# How CDR swaps change an antibody's fit to ATP synthase subunit epsilon

The surface this antibody Fv covers on ATP synthase F0F1 subunit epsilon includes a protruding loop, a largely hydrophobic strand face, and an acidic stretch running into the C-terminal helices. All the structures and binding effects here are computed; none come from measurements.

Target sequence: MKIKIVTPYKIVEFNNAKLIVFKTVEGEMGVLDKRAPIITKLAISDVRIQTEEGEEKLKVIDGFLHCDGNSNVVILTEEVGKPEEFDPHKFRKEE

Starting Fv: VH: QVQLKESGPGILQPSQTLSLTCSFSGFSLTYSGRATSWIRQPSGKGLEWLAHILGDDDKNYNPSLKSRLKISKDTSNNQVFLKITSVDTADTATYYCVQGLRRYWGQGTSVTVSS VL: DIVLTQSPGSLAVSLGQRATISCRASESVVFFFFNRLHWYQQKPGQPPKLLIYRASRRYSGIPDRFSGSGSRTDFTLTINPVEADDVATYYCQQDLNARWTFGAGTKLEIK

The two are predicted to dock like this:
Amino acid sequence: MKIKIVTPYKIVEFNNAKLIVFKTVEGEMGVLDKRAPIITKLAISDVRIQTEEGEEKLKVIDGFLHCDGNSNVVILTEEVGKPEEFDPHKFRKEE
Amino acid sequence: QVQLKESGPGILQPSQTLSLTCSFSGFSLTYSGRATSWIRQPSGKGLEWLAHILGDDDKNYNPSLKSRLKISKDTSNNQVFLKITSVDTADTATYYCVQGLRRYWGQGTSVTVSS
Amino acid sequence: DIVLTQSPGSLAVSLGQRATISCRASESVVFFFFNRLHWYQQKPGQPPKLLIYRASRRYSGIPDRFSGSGSRTDFTLTINPVEADDVATYYCQQDLNARWTFGAGTKLEIK
């Protein structure tokens, strides 16, 4: 599964991801390889990406996740960074 | 309050290296998703994006200028630096630093490359 | 790189009337749901100021008389009604693929 996280400043890619776990406004959700197509709005939350080399934790500020059903996942967000560096309260008003 | 101030040499000669500093307060450069951008504007002309650097040290450069540009930061002093090597008169411009998704701009610093 | 073409290069508008500024992109600036096209105002001797982001959303503190519209490649900034304080140069900008390009600018004057 290929995952692409796009912000105004960078594109972060994972080419061999097995699972991505994220939080929507309705609850936590996971996407495995070959999942049916989905588009969903993301809450400000931790995103966990499991690869062959281990688990990566990132935090995103709002946005959308699109899974095309062909092992491609794209996240559009304003900022992506390490979870411990975020203050979600500061960023909510800028949207 | 977020505040940004650019500083530079004002005037330099062709072939020299232009060194610019963006100093700021009200946020931290250690935040890996936070970006600082450099943009320039020749007098009476449009805006040109030069580069940006993120808190995790990820960098992007304008492709037409990439061979001459180097961006860096000093996180502990809240500073971002831009170097432009081998300047000529075409590099004469006002240089801006920008933060917070295009929302905070410095006042700009004027740079003249005198032949 | 994505070329942004603004028109007109300048315009003169009477106070209280509508000003319309166009920006055309050389290729679509849509990424999923978002047009990654933004508008700035710049007054002489000042840095640019963000007006509109993502084609149509007003930035905080921007008056309702500024509005943006359009999608994909064709975008419009509308100022209605025009006030004396609106004398400035207006730029469109895109950030698709994290590489910024700007339009050449449109100068607004009061006639």

Numbering is sequential along each chain rather than following an antibody scheme. Antibody residues are labelled heavy-chain or light-chain, and unlabelled residues are the target's. Each mutant is built on and compared with the working design, meaning the best one so far.

## 1. Heavy-chain Y31F

The predicted verdict on heavy-chain Y31F is neutral. The CDR-H1 tyrosine rests against E85 and F91. Phenylalanine keeps both and adds neighbours including I61, V80 and F86, while heavy-chain H52 loses its hydrogen bond to the Y9 backbone. These changes may offset each other, and the starting Fv remains the working design.

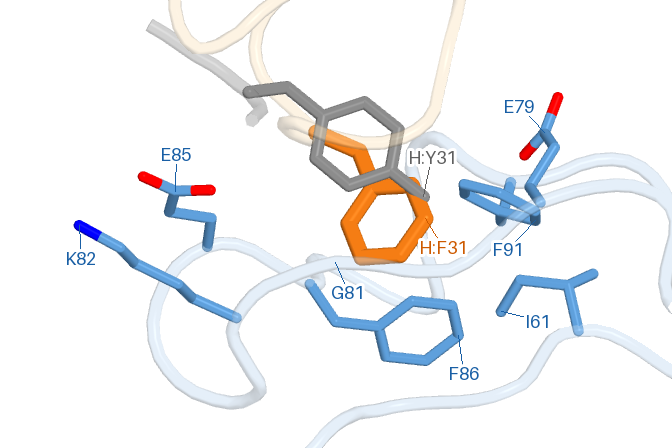
Heavy-chain Y31F near I61, E85, F86 and F91, with the old side chain gray, the new one orange and target residues blue. In every panel, a dashed line is a polar contact in that particular model; some don't hold up in repeat predictions, and the text doesn't count them.

## 2. Light-chain F32Y

Binding after light-chain F32Y is predicted to be stronger. Both rings lie against H66 and V74 on the strand face, so the local contacts don't explain the gain, although a hydroxyl is a reasonable neighbour for histidine.

Farther away, heavy-chain Y31 gains a hydrogen bond to the G81 backbone and light-chain Y53 gains one to E94, while some contacts with P8 and Y9 go. The benefit may come from this resettling. This mutant becomes the working design.

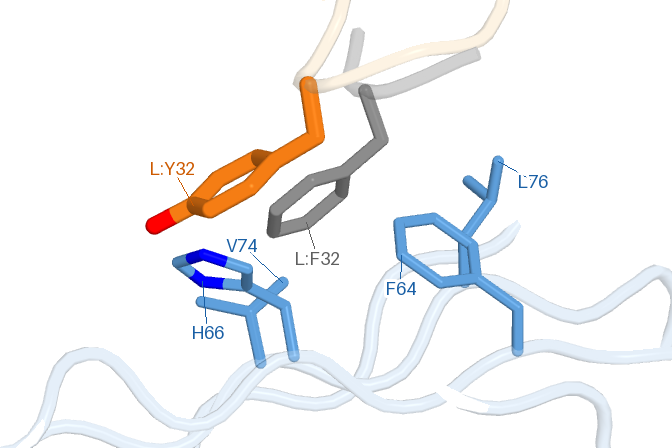
Light-chain F32Y beside F64, H66, V74 and L76.

## 3. Heavy-chain F27Q and Y31I, light-chain Y32N

With heavy-chain F27Q and Y31I plus light-chain Y32N, the modelled interface is far worse than the working design's. No reliable pose emerges, so there are no new contacts to read.

Heavy-chain F27 only grazed K90, but heavy-chain Y31 lay against G81, E85, F86 and F91, and light-chain Y32 covered H66 and V74. Losing aromatic surface on both chains is a plausible cause, though this mutant cannot apportion the blame.

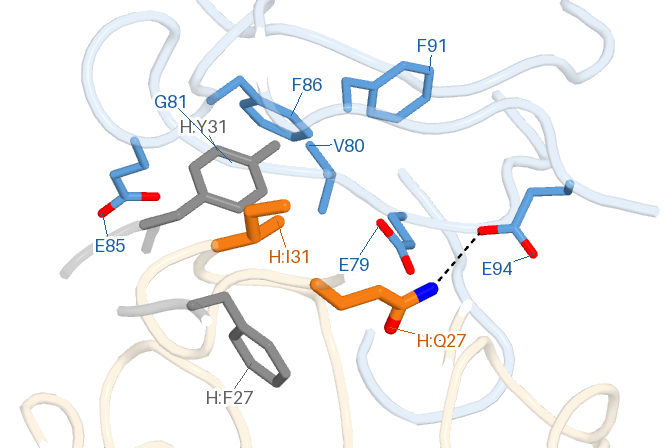
Heavy-chain Y31I and F27Q near G81, E85, F86, F91 and E94.

## 4. Heavy-chain Y31F

Heavy-chain Y31F, now alongside light-chain Y32, comes out as a predicted loss. Phenylalanine reaches K59, I61 and V80, but gives up F91 and cannot make the tyrosine's hydrogen bond to the G81 backbone. The bond from light-chain Y53 to E94 also goes.

Neither bond was present when this swap was neutral, which suggests the hydroxyl matters once it has a partner. The tyrosine stays.

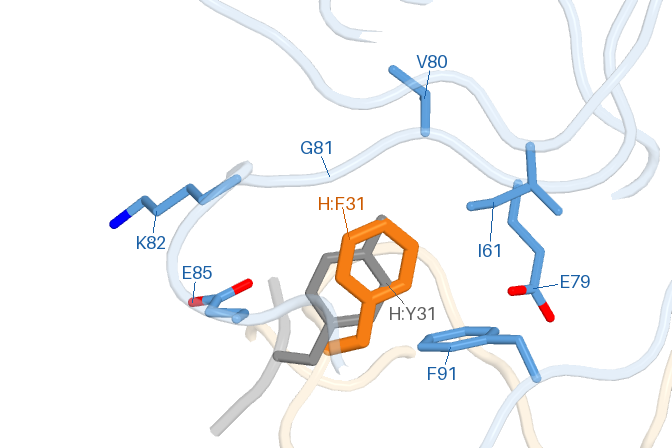
Heavy-chain Y31F among I61, V80, G81, E85 and F91.

## 5. Heavy-chain S37K, light-chain Y32V and R54Y

Binding after heavy-chain S37K with light-chain Y32V and R54Y is predicted to be much weaker, and the Fv has no dependable placement.

Light-chain R54 formed a salt bridge with E78 and a hydrogen bond to the D62 backbone, and tyrosine cannot supply that charge. Valine removes the ring over H66 and V74, while lysine adds bulk where a serine just brushed Y9. Any of these could contribute.

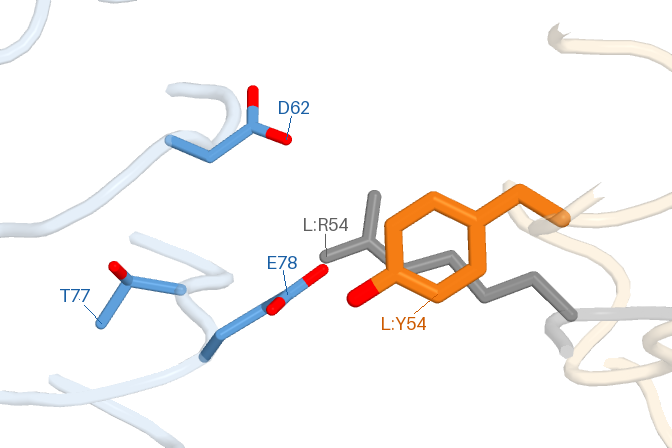
Light-chain R54Y near D62, T77 and E78.

## 6. Light-chain Y32N

The computed interface with light-chain Y32N alone is far worse than the working design's, with no trustworthy pose. Asparagine is short and polar, so it probably cannot cover H66 and V74 as phenylalanine and tyrosine do.

This swap is enough to produce a failure like that of mutant 3, which therefore tells us little about its heavy-chain swaps.

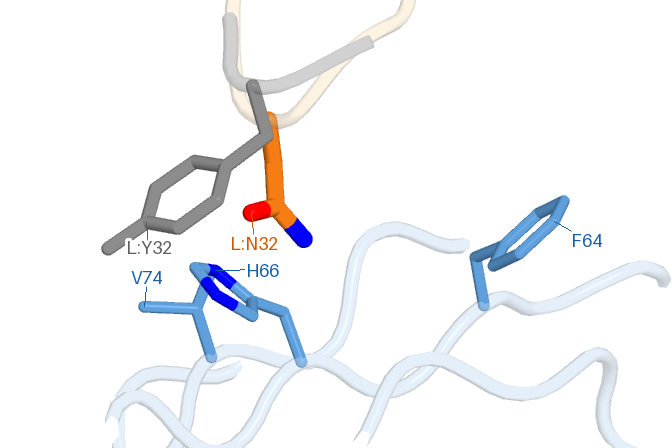
Light-chain Y32N beside F64, H66 and V74.

## 7. Heavy-chain A35T and L54K, light-chain R54S

The verdict on heavy-chain A35T and L54K with light-chain R54S is a large predicted loss. The model finds no convincing complex.

Heavy-chain A35 sat against Y9, where threonine may be too bulky. Heavy-chain L54 lay along K10, so lysine there would bring like charges together. Serine removes the light-chain salt bridge to E78. Each is a plausible problem, but none is tested alone.

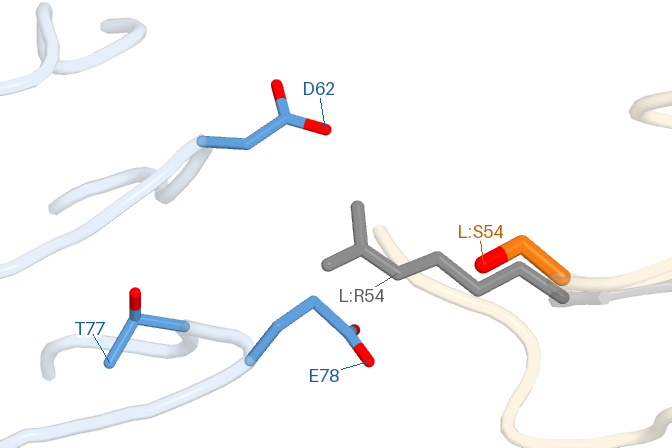
Light-chain R54S near D62, T77 and E78, with the mutant laid onto the earlier design's pose.

## 8. Heavy-chain R34G, light-chain Y32R and D95L

Expected binding after heavy-chain R34G with light-chain Y32R and D95L is much weaker, and the pose is unresolved.

Glycine removes the side chain that paired with E79 and leaned on F91. Arginine replaces the ring at H66 and V74 with a flexible charge, and leucine changes a polar neighbour of P8. The result fits an aromatic preference at light-chain position 32 without isolating it.

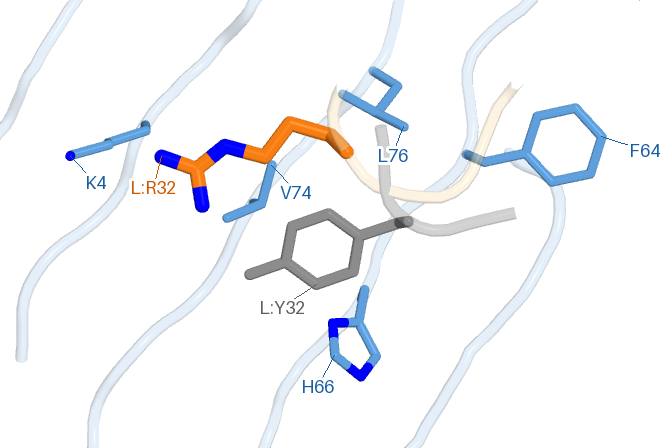
Light-chain Y32R near K4, F64, H66, V74 and L76.

## 9. Light-chain R57T

With light-chain R57T, the modelled interface is worse than the working design's. This CDR-L2 arginine sat close to K41, and threonine removes that like-charge pairing but makes no lasting contact of its own.

Hydrogen bonds from light-chain R36 to the T7 backbone and from light-chain Y53 to E94 disappear too. Those indirect losses may outweigh any relief from repulsion, and the arginine stays.

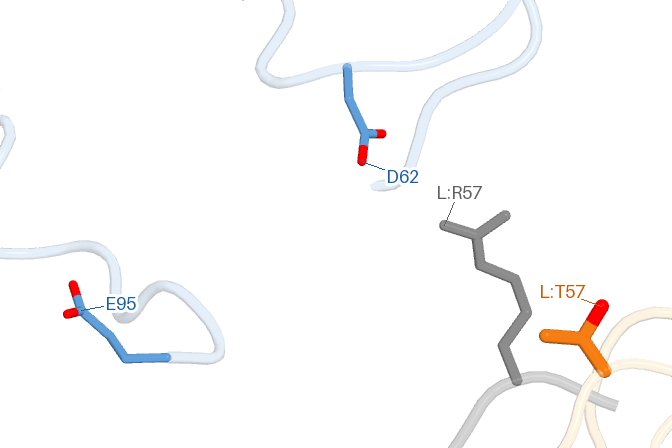
Light-chain R57T with D62 and E95.

## 10. Heavy-chain R34K and R102K, light-chain F34L

Heavy-chain R34K and R102K with light-chain F34L give a large predicted gain, and the pose shifts.

At heavy-chain position 34, arginine paired with E79 and touched F91, whereas lysine forms salt bridges with E79, E94 and E95. Its compact charged tip may fit better within that acidic cluster. In CDR-H3, heavy-chain K102 gives up arginine's salt bridge to E78 and instead lies against E95, with hydrogen bonds involving both backbones. Light-chain L34 keeps the hydrophobic contacts with F64 and L76.

Elsewhere, the heavy-chain S28 backbone bonds to E94 and heavy-chain H52 bonds to the P8 backbone, while light-chain contacts with V6, T7 and E94 are lost. A better hold on the acidic tail seems a likely explanation, but no single swap can take the credit. All three enter the working design.

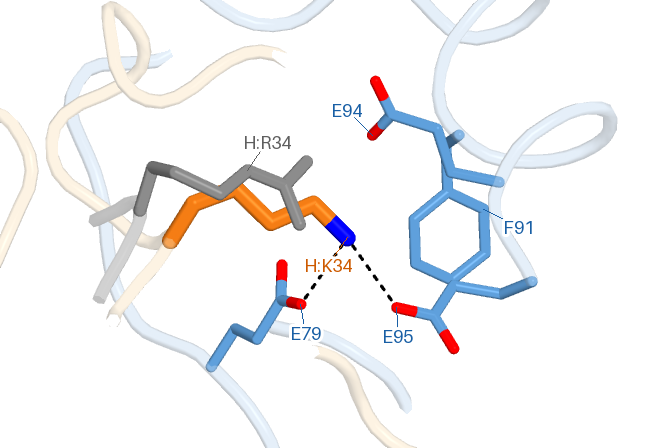
Heavy-chain R34K among E79, F91, E94 and E95.

## 11. Heavy-chain L54F and R103P, light-chain F33W

Binding after heavy-chain L54F and R103P with light-chain F33W is predicted to be much weaker, with no credible docked arrangement.

Larger rings could crowd Y9 and K10, where heavy-chain L54 sat, or F64, which light-chain F33 touched. Proline removes the hydrogen bond from heavy-chain R103 to Y9 and constrains the CDR-H3 backbone. These effects cannot be separated here.

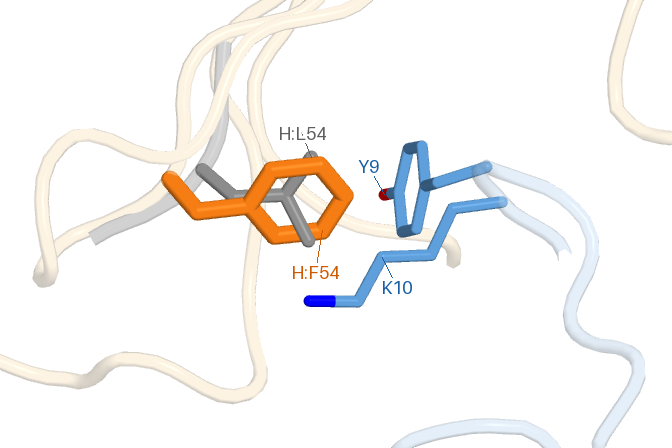
Heavy-chain L54F beside Y9 and K10.

## 12. Heavy-chain T30V

The computed interface with heavy-chain T30V is far worse than the working design's. The two side chains are similar in size and both merely skim E85, so direct contacts don't explain the drop.

Nearby, heavy-chain S28 loses its backbone bond to E94, and heavy-chain Y31 loses contact with G81 and F86. The threonine hydroxyl may help hold CDR-H1 in the shape those neighbours need.

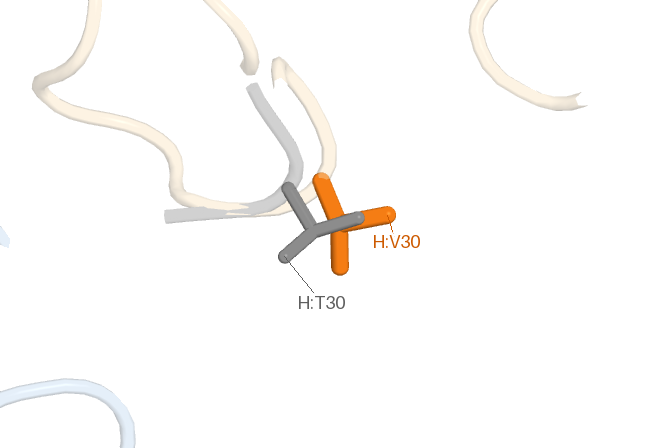
Heavy-chain T30V, with no target residue close enough to be drawn.

## 13. Light-chain F33I

Light-chain F33I comes out as a predicted loss. Both side chains touch F64, so the contact pattern offers no explanation. A flat ring may simply meet F64 better than a branched aliphatic group does. The working design keeps phenylalanine.

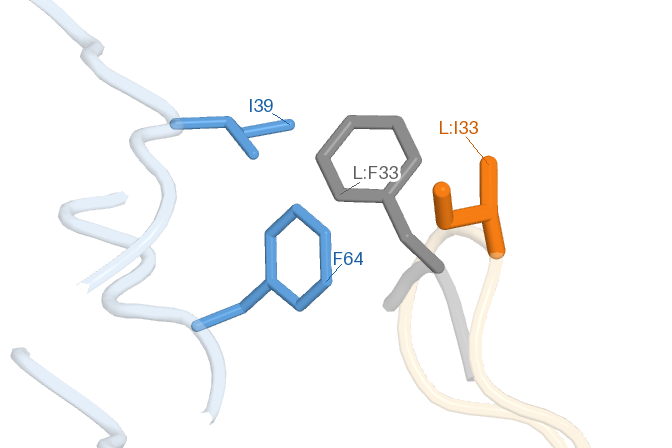
Light-chain F33I near I39 and F64.

## 14. Heavy-chain S28E

Binding after heavy-chain S28E is predicted to be weaker. Glutamate gains a salt bridge to K90, but the backbone bond that serine made to E94 goes. Heavy-chain K34 also loses its salt bridge to E95, and heavy-chain L101 its backbone bond to the same residue.

The added negative charge may unsettle the acidic tail, costing more than the new ion pair returns.

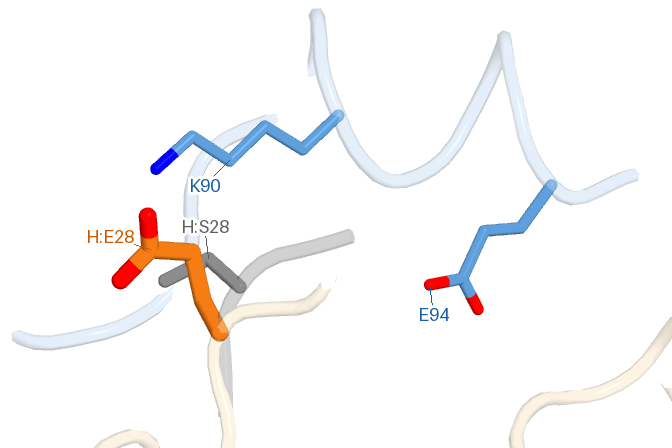
Heavy-chain S28E near K90 and E94.

## 15. Heavy-chain T30L and A35T, light-chain D95E

With heavy-chain T30L and A35T plus light-chain D95E, the modelled interface is far worse than the working design's, and no pose can be trusted.

Leucine removes the same hydroxyl that valine did at heavy-chain position 30. The other swaps enlarge side chains touching Y9 and P8. Heavy-chain A35T also appeared in mutant 7, but always with other swaps, so crowding there remains a guess.

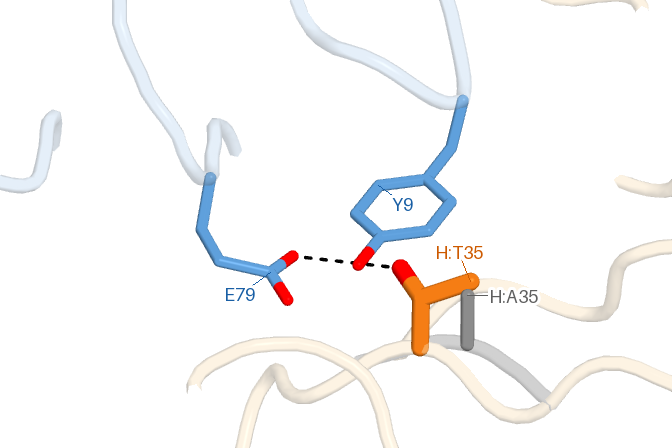
Heavy-chain A35T near Y9 and E79.

## 16. Heavy-chain K102G

The verdict on heavy-chain K102G is a large predicted loss. Lysine lay against E95 and hydrogen-bonded with it, while glycine holds no stable target contact.

The pose shifts, adding contacts at P8, Y9 and E79 but costing CDR-H1 its links to G81, K82 and E94. Lysine probably anchors the tail, although glycine's flexibility could also loosen CDR-H3.

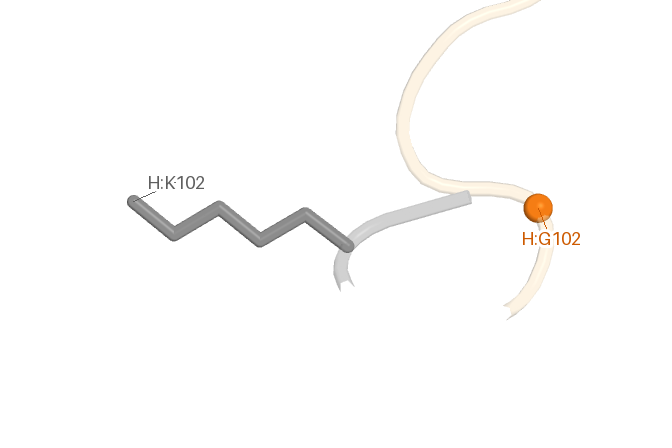
Heavy-chain K102G, with the old binder laid onto the new pose and no target residue close enough to be drawn.

## 17. Heavy-chain G100L

Binding after heavy-chain G100L is predicted to be much weaker, and the model cannot place the Fv reliably. Glycine made only glancing contact with Y9 and E95. There may be no room for leucine between them, or CDR-H3 may need a backbone shape that favors glycine.

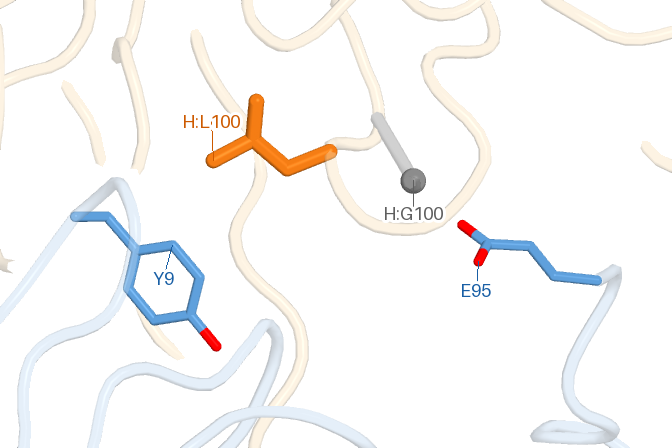
Heavy-chain G100L near Y9 and E95.

## The best design and what the target wants

Mutant 10 is the best overall, carrying light-chain F32Y and F34L with heavy-chain R34K and R102K. Its modelled interface is confident, and it is predicted to bind far better than the starting Fv.

Final Fv: VH: QVQLKESGPGILQPSQTLSLTCSFSGFSLTYSGKATSWIRQPSGKGLEWLAHILGDDDKNYNPSLKSRLKISKDTSNNQVFLKITSVDTADTATYYCVQGLKRYWGQGTSVTVSS VL: DIVLTQSPGSLAVSLGQRATISCRASESVVFYFLNRLHWYQQKPGQPPKLLIYRASRRYSGIPDRFSGSGSRTDFTLTINPVEADDVATYYCQQDLNARWTFGAGTKLEIK

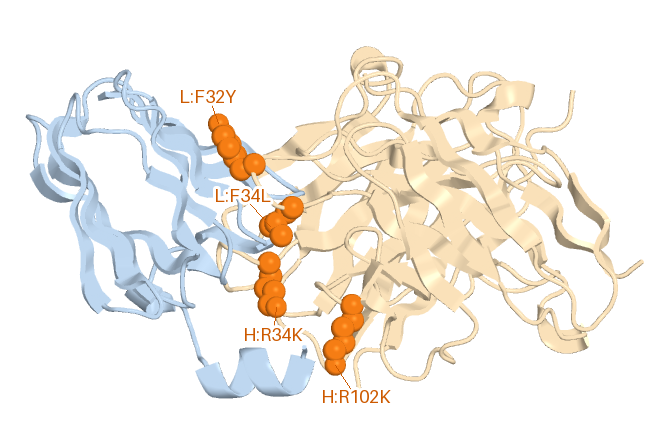
The whole final complex, with the target pale blue, the binder pale orange and side chains that differ from the start as orange spheres.

On the strand face of F64, H66, V74 and L76, the predictions favor hydrophobic cover from CDR-L1. That means tyrosine at light-chain position 32, which hydrogen-bonds to H66 in the final model, and phenylalanine at light-chain 33. Leucine is accommodated at light-chain 34.

Along the acidic stretch they favor positive side chains, with heavy-chain K34 and K102 at the tail and light-chain R36 and R54 at E78. Heavy-chain Y31 and S32 hold the neighbouring G81 to F86 segment through ring packing and hydrogen bonds.

The P8, Y9 and K10 loop sits against heavy-chain A35, H52 and L54 and light-chain W100, with heavy-chain D56 and D58 pairing with K10. Mutants that enlarge side chains here fare poorly, though most combine several swaps.

The predictions argue against a small polar residue at light-chain 32, glutamate at heavy-chain 28 and glycine at heavy-chain 102. They also favor keeping heavy-chain T30 and G100 and light-chain R57, whose direct contacts make them look more dispensable than they are in the models.